The target is a DUF3127 domain-containing protein from Bacteroidota, and the sequence used here may be just one domain of it.

Target sequence: MQMEARISQIMDEQVISDRFRKREFVVQTKEQYPQTLCFEFTQDKTGVLDSYTGGQEVVIEFNVRGREWTPPQGGATRYYTTLQAWKMSPLAQSASSAPPTDLPPAGQPFAPSGADNSVLDDDLPF

The starting design was a helical minibinder of 75 residues: SNALFDALGISPEEMERVFLLIPSEGREEALARYRRAMREGRAREAMQIARNYIAGNGYSFMMLDAMDEVLRANQ

Predicted starting complex, target first:
């Protein structure tokens, strides 16, 4: 499976042994009703996240895994689902240039070189 | 030597990290039972205690897959 999302948080790696490690990251989906999802990279793939930070838009390739578990001493069966990422890549420029809009800048007192450096900051907050 | 843990590729000491990384009700009791089984040479029981703790918390499907394989192959 594949989806486009924005990274909101990258968690610390959890290491049991050299063979068993995982690293979780939280994203916001780009659909009409955005969802907060937790993905994980496991084993030798946890290092993929070293190249990313919060706020980046990405394409995530993943498997949906599930297990059920019934407590040995009784009780209701529990169902667990995980989003196991196996590849991630940067999303091509999320800020595609729309046709110029008549946006009255609220009076930037300086003439910023590189035009709208604040646009980069506006893409990060919230 | 401990053939089950060798086949899994995790030492009994490394397996204790599962209990440290997953805060859950009954953690201390589960860890104590795990350690007792290991001290008494009951490696299969110790692995099943750790497996039940991982499974009951949904912690790692990759570990559960590996543990299920090892436990099945060494019945």
């Amino acid at each position: 499976m594949q989806m486009e999302a924005r990274i909101s948080q990258i968690m610390d790696e959890q290491v049991i042994s050299d063979r068993f490690r995982k690293r979780e990251f939280v994203v916001q989906t780009k659909e009409q009703y955005p969802q907060t999802l937790c993905f994980e990279f496991t084993q030798d793939k946890t290092g993929v996240l070293d190249s990313y930070t919060g706020g980046q838009e990405v394409v995530i390739e993943f498997n949906v895994r599930g297990r059920e578990w019934t407590p040995p001493q009784g009780g209701a069966t529990r169902y667990y689902t995980t989003l196991q990422a196996w590849k991630m890549s940067p999303l091509a420029q999320s800020a595609s240039s729309a046709p110029p809009t008549d946006l009255p800048p609220a009076g930037q007192p300086f003439a910023p070189s590189g035009a709208d450096n604040s646009v980069l900051d506006d893409d990060l907050p919230f | 030597s401990n053939a089950l843990f060798d086949a899994l590729g995790i030492s009994p000491e490394e397996m204790e990290r599962v209990f440290l990384l997953i805060p859950s009700e009954g953690r201390e009791e589960a860890l104590a039972r795990y350690r007792r089984a290991m001290r008494e040479g009951r490696a299969r029981e110790a692995m099943q205690i750790a497996r039940n703790y991982i499974a009951g918390n949904g912690y790692s499907f990759m570990m559960l897959d590996a543990m299920d394989e090892v436990l099945r192959a060494n019945q």

The site lay mostly on the target's strands. It included the stretch from Q14 to K22, a patch around T42, Q43 and Q84, and a region running from R65 to W69 with R78, Y80 and T82 nearby. All the structures and binding outcomes described here came from computation, and none was measured. Each variant carried one edit and was compared with the best design so far, which it replaced only if it came out ahead.

The first variant, E14Y, was a far poorer predicted binder than the starting design. In binder helix 2, the glutamate had rested against target S17. The tyrosine instead packed on target I16 and hydrogen-bonded to its backbone, while binder R17 lost its own contact with I16. The ring may have displaced a useful neighbour.

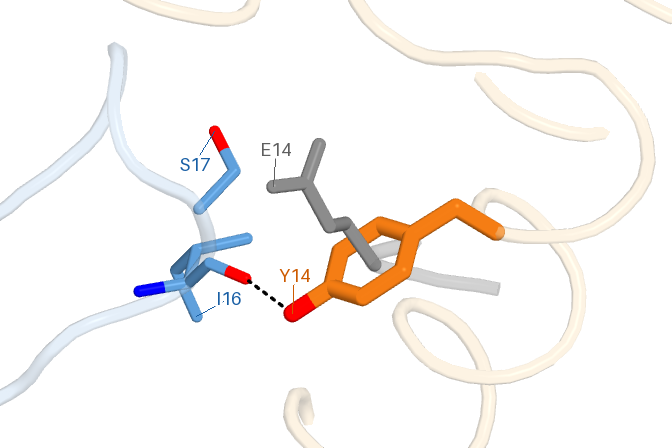
E14Y beside target I16 and S17, with the old side chain gray, the new one orange and target residues blue, as in all the close-ups. Here and below, any dashes link polar atoms that lie close in one sampled model; the text follows the consensus of the predictions, so the two can differ.

The predicted effect of F61L was negative. From helix 5, the phenylalanine had lain across target R65, G66, R67, Y80 and T82. Leucine kept most of this footprint but no longer reached Y80, and a new backbone hydrogen bond from binder A55 to that tyrosine did not compensate. A broad, flat ring probably covered this surface better.

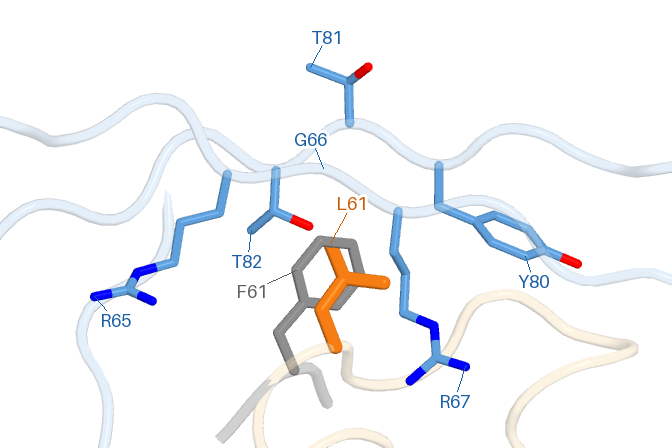
F61L with target R65, G66, R67, Y80, T81 and T82.

D68L had a strongly negative predicted effect. The aspartate, also in helix 5, had formed a salt bridge with target R67, which uncharged leucine cannot do. The variant could not be placed on the target with confidence, so its contacts were unknown.

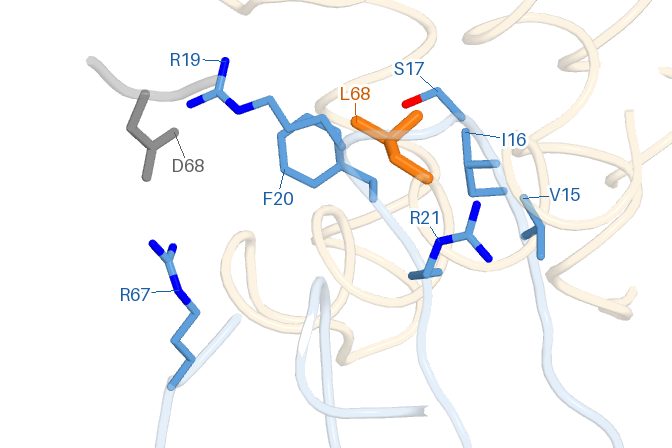
D68L laid onto the earlier design's pose, with target V15, I16, S17, R19, F20, R21 and R67.

D68Y, too, was a much poorer predicted binder, and its position on the target was likewise uncertain. Tyrosine can hydrogen-bond, but it lacks aspartate's charge. Together, the two replacements suggested that the acid facing target R67 helped anchor the binder.

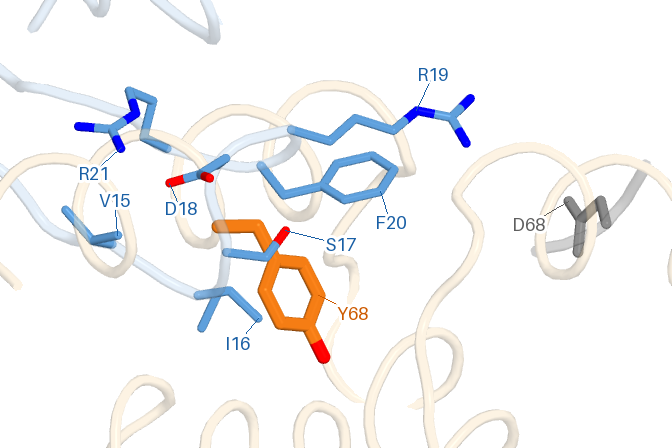
D68Y superimposed on the earlier design's pose, with target V15 through R21.

With G58D, the predicted effect was negative. This glycine, in the loop between binder helices 4 and 5, had only grazed target Y80. Aspartate packed against Y80, but binder F61 lost contact with target T82. Adding a side chain may have altered the loop enough to unseat the phenylalanine.

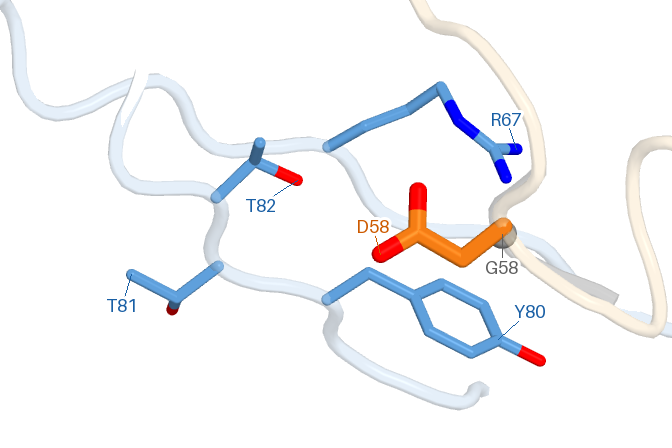
G58D with target R67, Y80, T81 and T82.

A55L made a far poorer predicted binder. The alanine in helix 4 had sat against target W69. Leucine kept that contact, reached target R67 and gained a backbone hydrogen bond to target Y80. These additions did not explain the loss, although a larger side chain might have crowded a closely fitting spot.

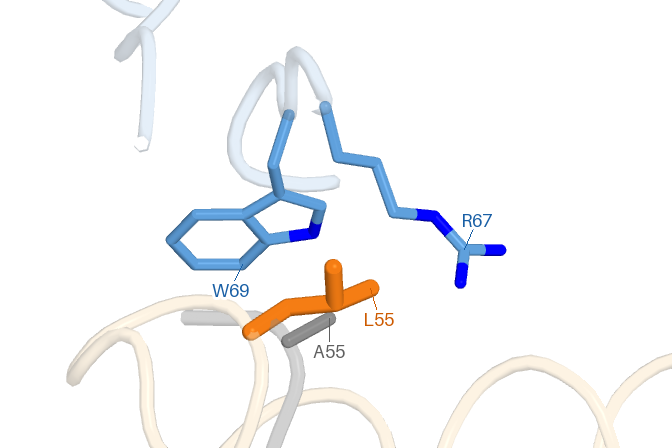
A55L next to target R67 and W69.

For V18M, the predicted effect was negative. Both valine and methionine packed on target I16 from helix 2, so the contacts offered no clear reason. Possibly the longer, more flexible methionine was harder to hold in place and gained nothing in return.

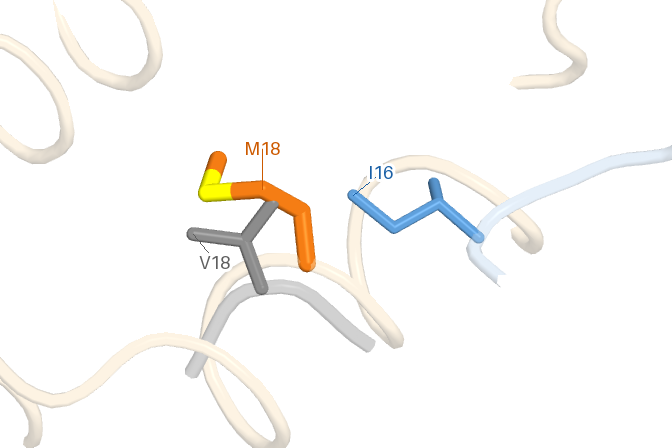
V18M next to target I16.

L21F was a better predicted binder and became the best design so far. The leucine in helix 2 had packed on target Q14 and I16, and phenylalanine extended that contact to V15. Its wider nonpolar face probably covered the strand more fully, outweighing the loss of packing between binder L8 and target F20.

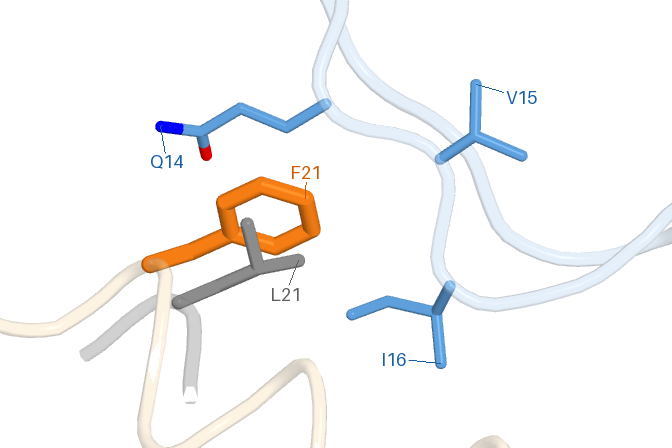
L21F with target Q14, V15 and I16.

N52F, made on the design now carrying F21, had a negative predicted effect. The asparagine in helix 4 had only brushed target W69 and P72. Phenylalanine packed on P72, and binder M62 gained contact with target F20. Why this extra packing did not help was unclear.

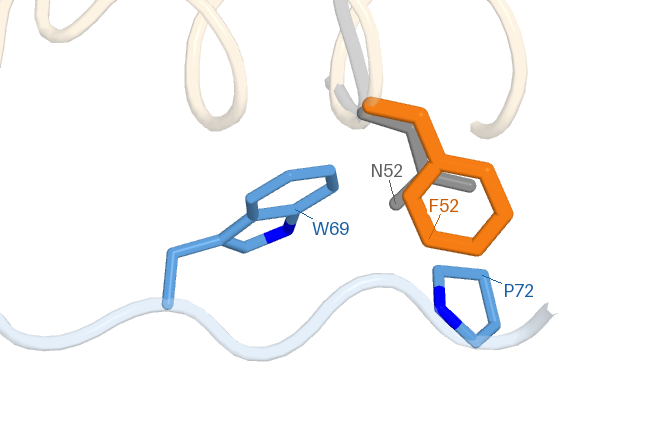
N52F with target W69 and P72.

G9S left predicted binding essentially unchanged and was not kept. In the loop after helix 1, glycine and serine alike made only glancing contact with target S17 and R19. The added hydroxyl apparently found no useful partner.

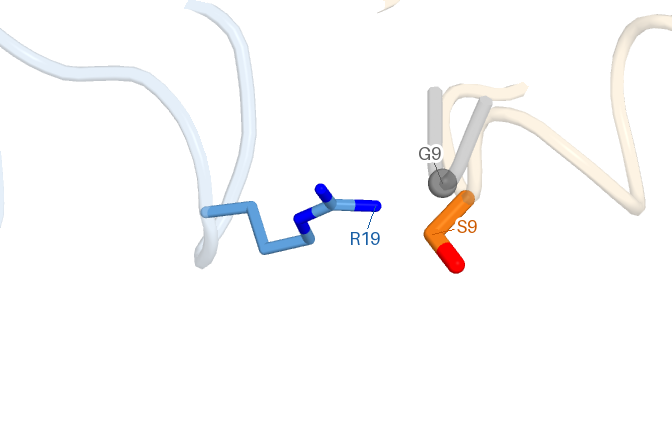
G9S near target R19.

The predicted effect of R51Y was positive, and the edit was carried forward alongside L21F. The arginine in helix 4 had held its positive charge close to that of target R67. Tyrosine made only light contact with target R67 and W69 in this variant, so the gain probably came mainly from removing the repulsion.

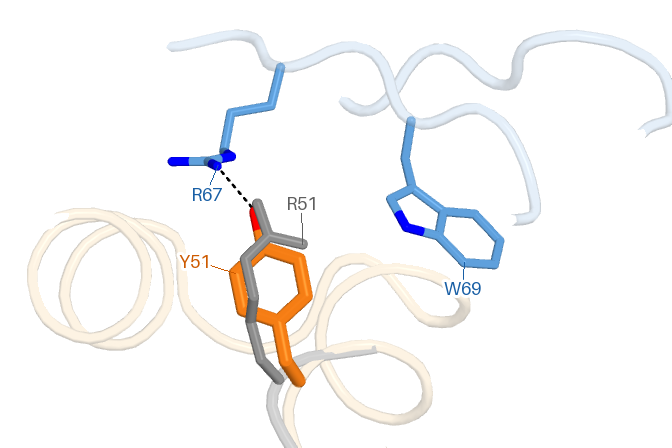
R51Y with target R67 and W69.

L64Y was a poorer predicted binder. The leucine in helix 5 had packed on target R67. Tyrosine kept that packing, hydrogen-bonded to R67 and reached target W69. However, binder D68 lost its salt bridge to R67, and binder M62 lost contact with target T42. The new hydrogen bond seemed a poor trade for the charge pair, in keeping with the variants at position 68.

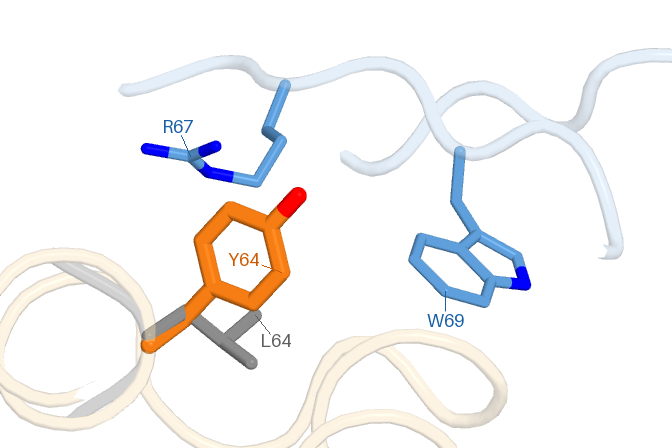
L64Y with target R67 and W69.

L8Q had a negative predicted effect. The backbone of this helix 1 leucine had hydrogen-bonded to target R19, whereas the glutamine lost that bond and merely skimmed target F20. Since both residues have the same backbone atoms, the polar side chain probably acted indirectly, by shifting how the helix sat.

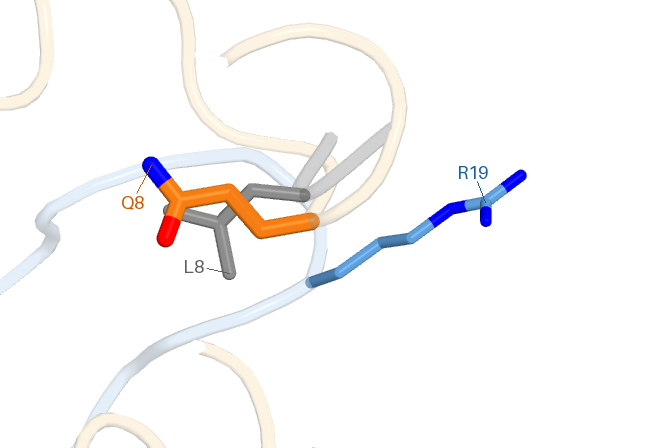
L8Q near target R19.

M62D gave a better predicted binder and joined L21F and R51Y in the best design so far. The methionine in helix 5 had simply packed on target T42 and Q43. Aspartate hydrogen-bonded to both and to target Q84, and it formed a salt bridge with target R65. A short, charged side chain appeared to suit this polar patch because it could satisfy groups that methionine could only cover.

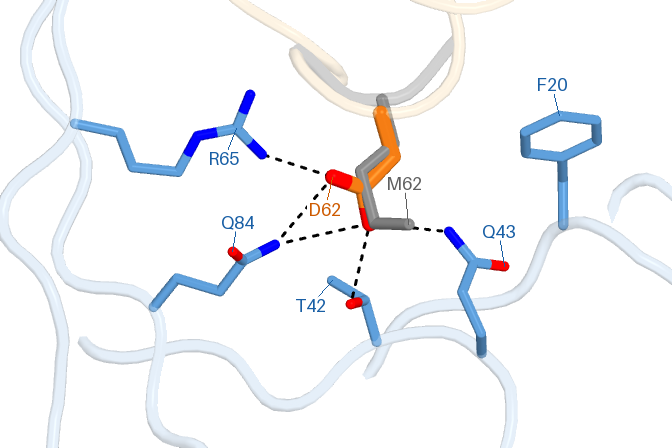
M62D with target F20, T42, Q43, R65 and Q84.

For F21R, the predicted effect was negative. Where phenylalanine had spanned target Q14, V15 and I16, arginine touched only Q14. Binder I10 also lost contact with I16, although binder Y59 gained it. A flexible, charged side chain was probably a poor cover for this largely nonpolar stretch.

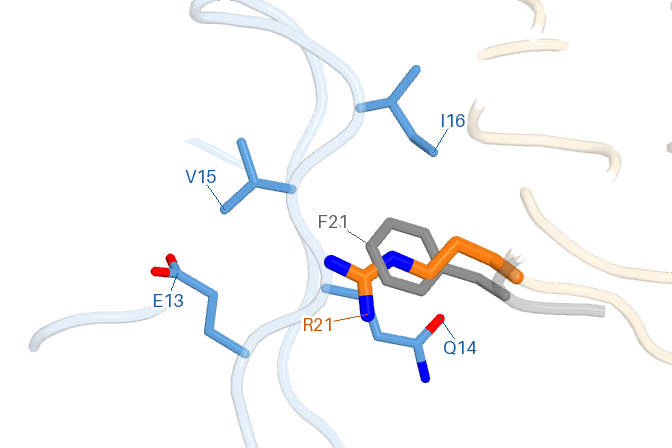
F21R with target E13, Q14, V15 and I16.

F21P was a far poorer predicted binder. Proline made no lasting contact with the target, and renewed packing of binder Y59 on target I16 did not make up for the missing ring. Proline also lacks the backbone NH used in helical hydrogen bonds, so it may have distorted helix 2.

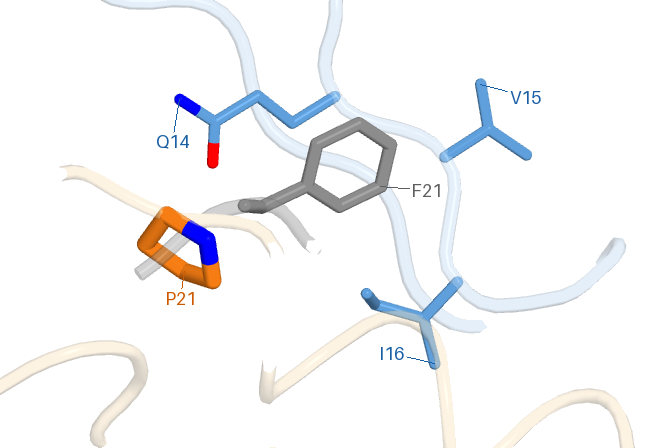
F21P with target Q14, V15 and I16.

The predicted effect of G56N was neutral, so the glycine stayed. In helix 4, its backbone had hydrogen-bonded to target Y80. Asparagine kept that bond, added a backbone bond to target R78 and hydrogen-bonded to target W69, while binder D62 gained packing on target F20. The contacts did not explain the lack of benefit, though new hydrogen bonds often just replace those made with water.

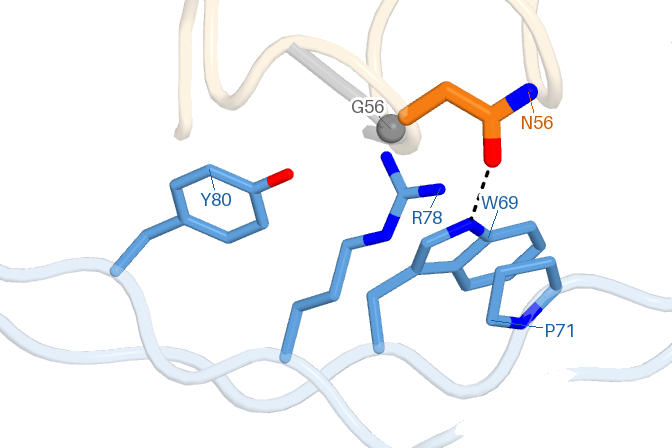
G56N with target W69, P71, R78 and Y80.

N52D was neither a better nor a poorer predicted binder and was not adopted. By this stage the asparagine packed on target W69, while aspartate only brushed target W69 and P72. Taken with N52F, this suggested a peripheral position that accepted a small polar residue, charged or not, more readily than a bulky ring.

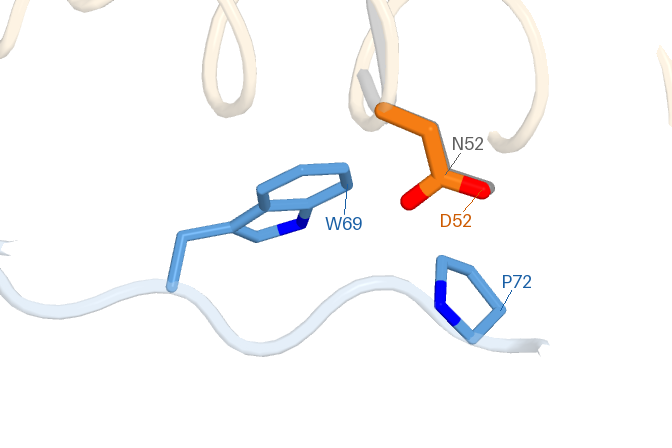
N52D with target W69 and P72.

Y59M had a strongly negative predicted effect. From the loop before helix 5, the tyrosine had packed on target Q14 and K22, hydrogen-bonded to Q14 and made a backbone hydrogen bond to K22. Methionine retained only a faint contact with K22. Ring and hydroxyl were removed together, so their contributions could not be separated.

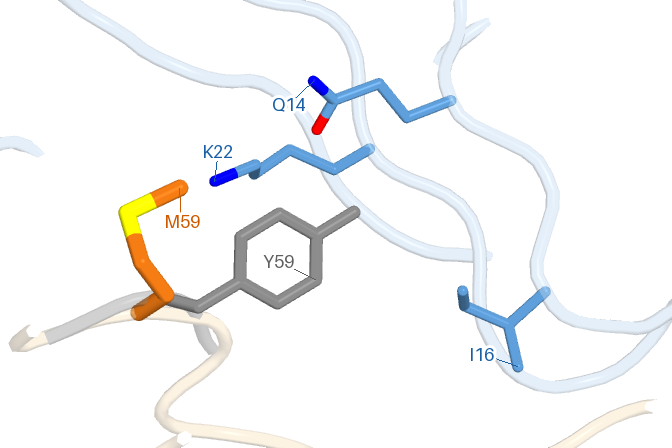
Y59M with target Q14, I16 and K22.

The best design overall carried L21F, R51Y and M62D. It was a far better predicted binder than the starting design, and its interface was modelled with confidence. In this complex, binder Y51 hydrogen-bonded to target R67 and packed on target W69, so it may have contributed more than relief from repulsion.

Final sequence: SNALFDALGISPEEMERVFLFIPSEGREEALARYRRAMREGRAREAMQIAYNYIAGNGYSFDMLDAMDEVLRANQ

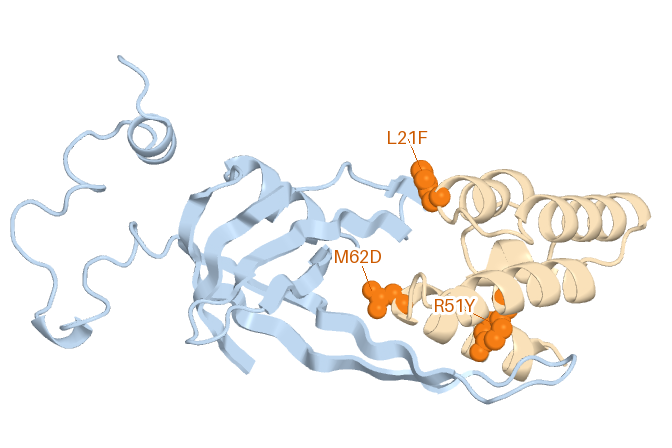
The whole final complex, with the target pale blue, the binder pale orange and the side chains that differ from the start as orange spheres.

The predictions favored a binder that met the target's arginines with acids. Aspartate at binder position 62 engaged target R65 and the polar patch of T42, Q43 and Q84, while aspartate at 68 paired with target R67. Binder D65 bridged both arginines, though it was never varied. Near R67, an uncharged tyrosine was preferred to arginine at binder position 51.

They also favored aromatic rings at specific places on the strands: binder F21 over target Q14 to I16, binder Y59 against target Q14 and K22, and binder F61 across target R65 to R67, Y80 and T82. Around these, the original residues did better than the replacements tried at binder L8, E14, V18, A55, G58 and L64. Binder positions 9, 52 and 56 tolerated small polar replacements without gain.

The changes to avoid, according to the predictions, were a positive charge beside target R67, loss of the acid at binder position 68, loss of those rings, and extra bulk at binder positions 14, 52, 55 or 64. A new contact was not enough in itself, especially when a neighbouring residue gave up one of its own.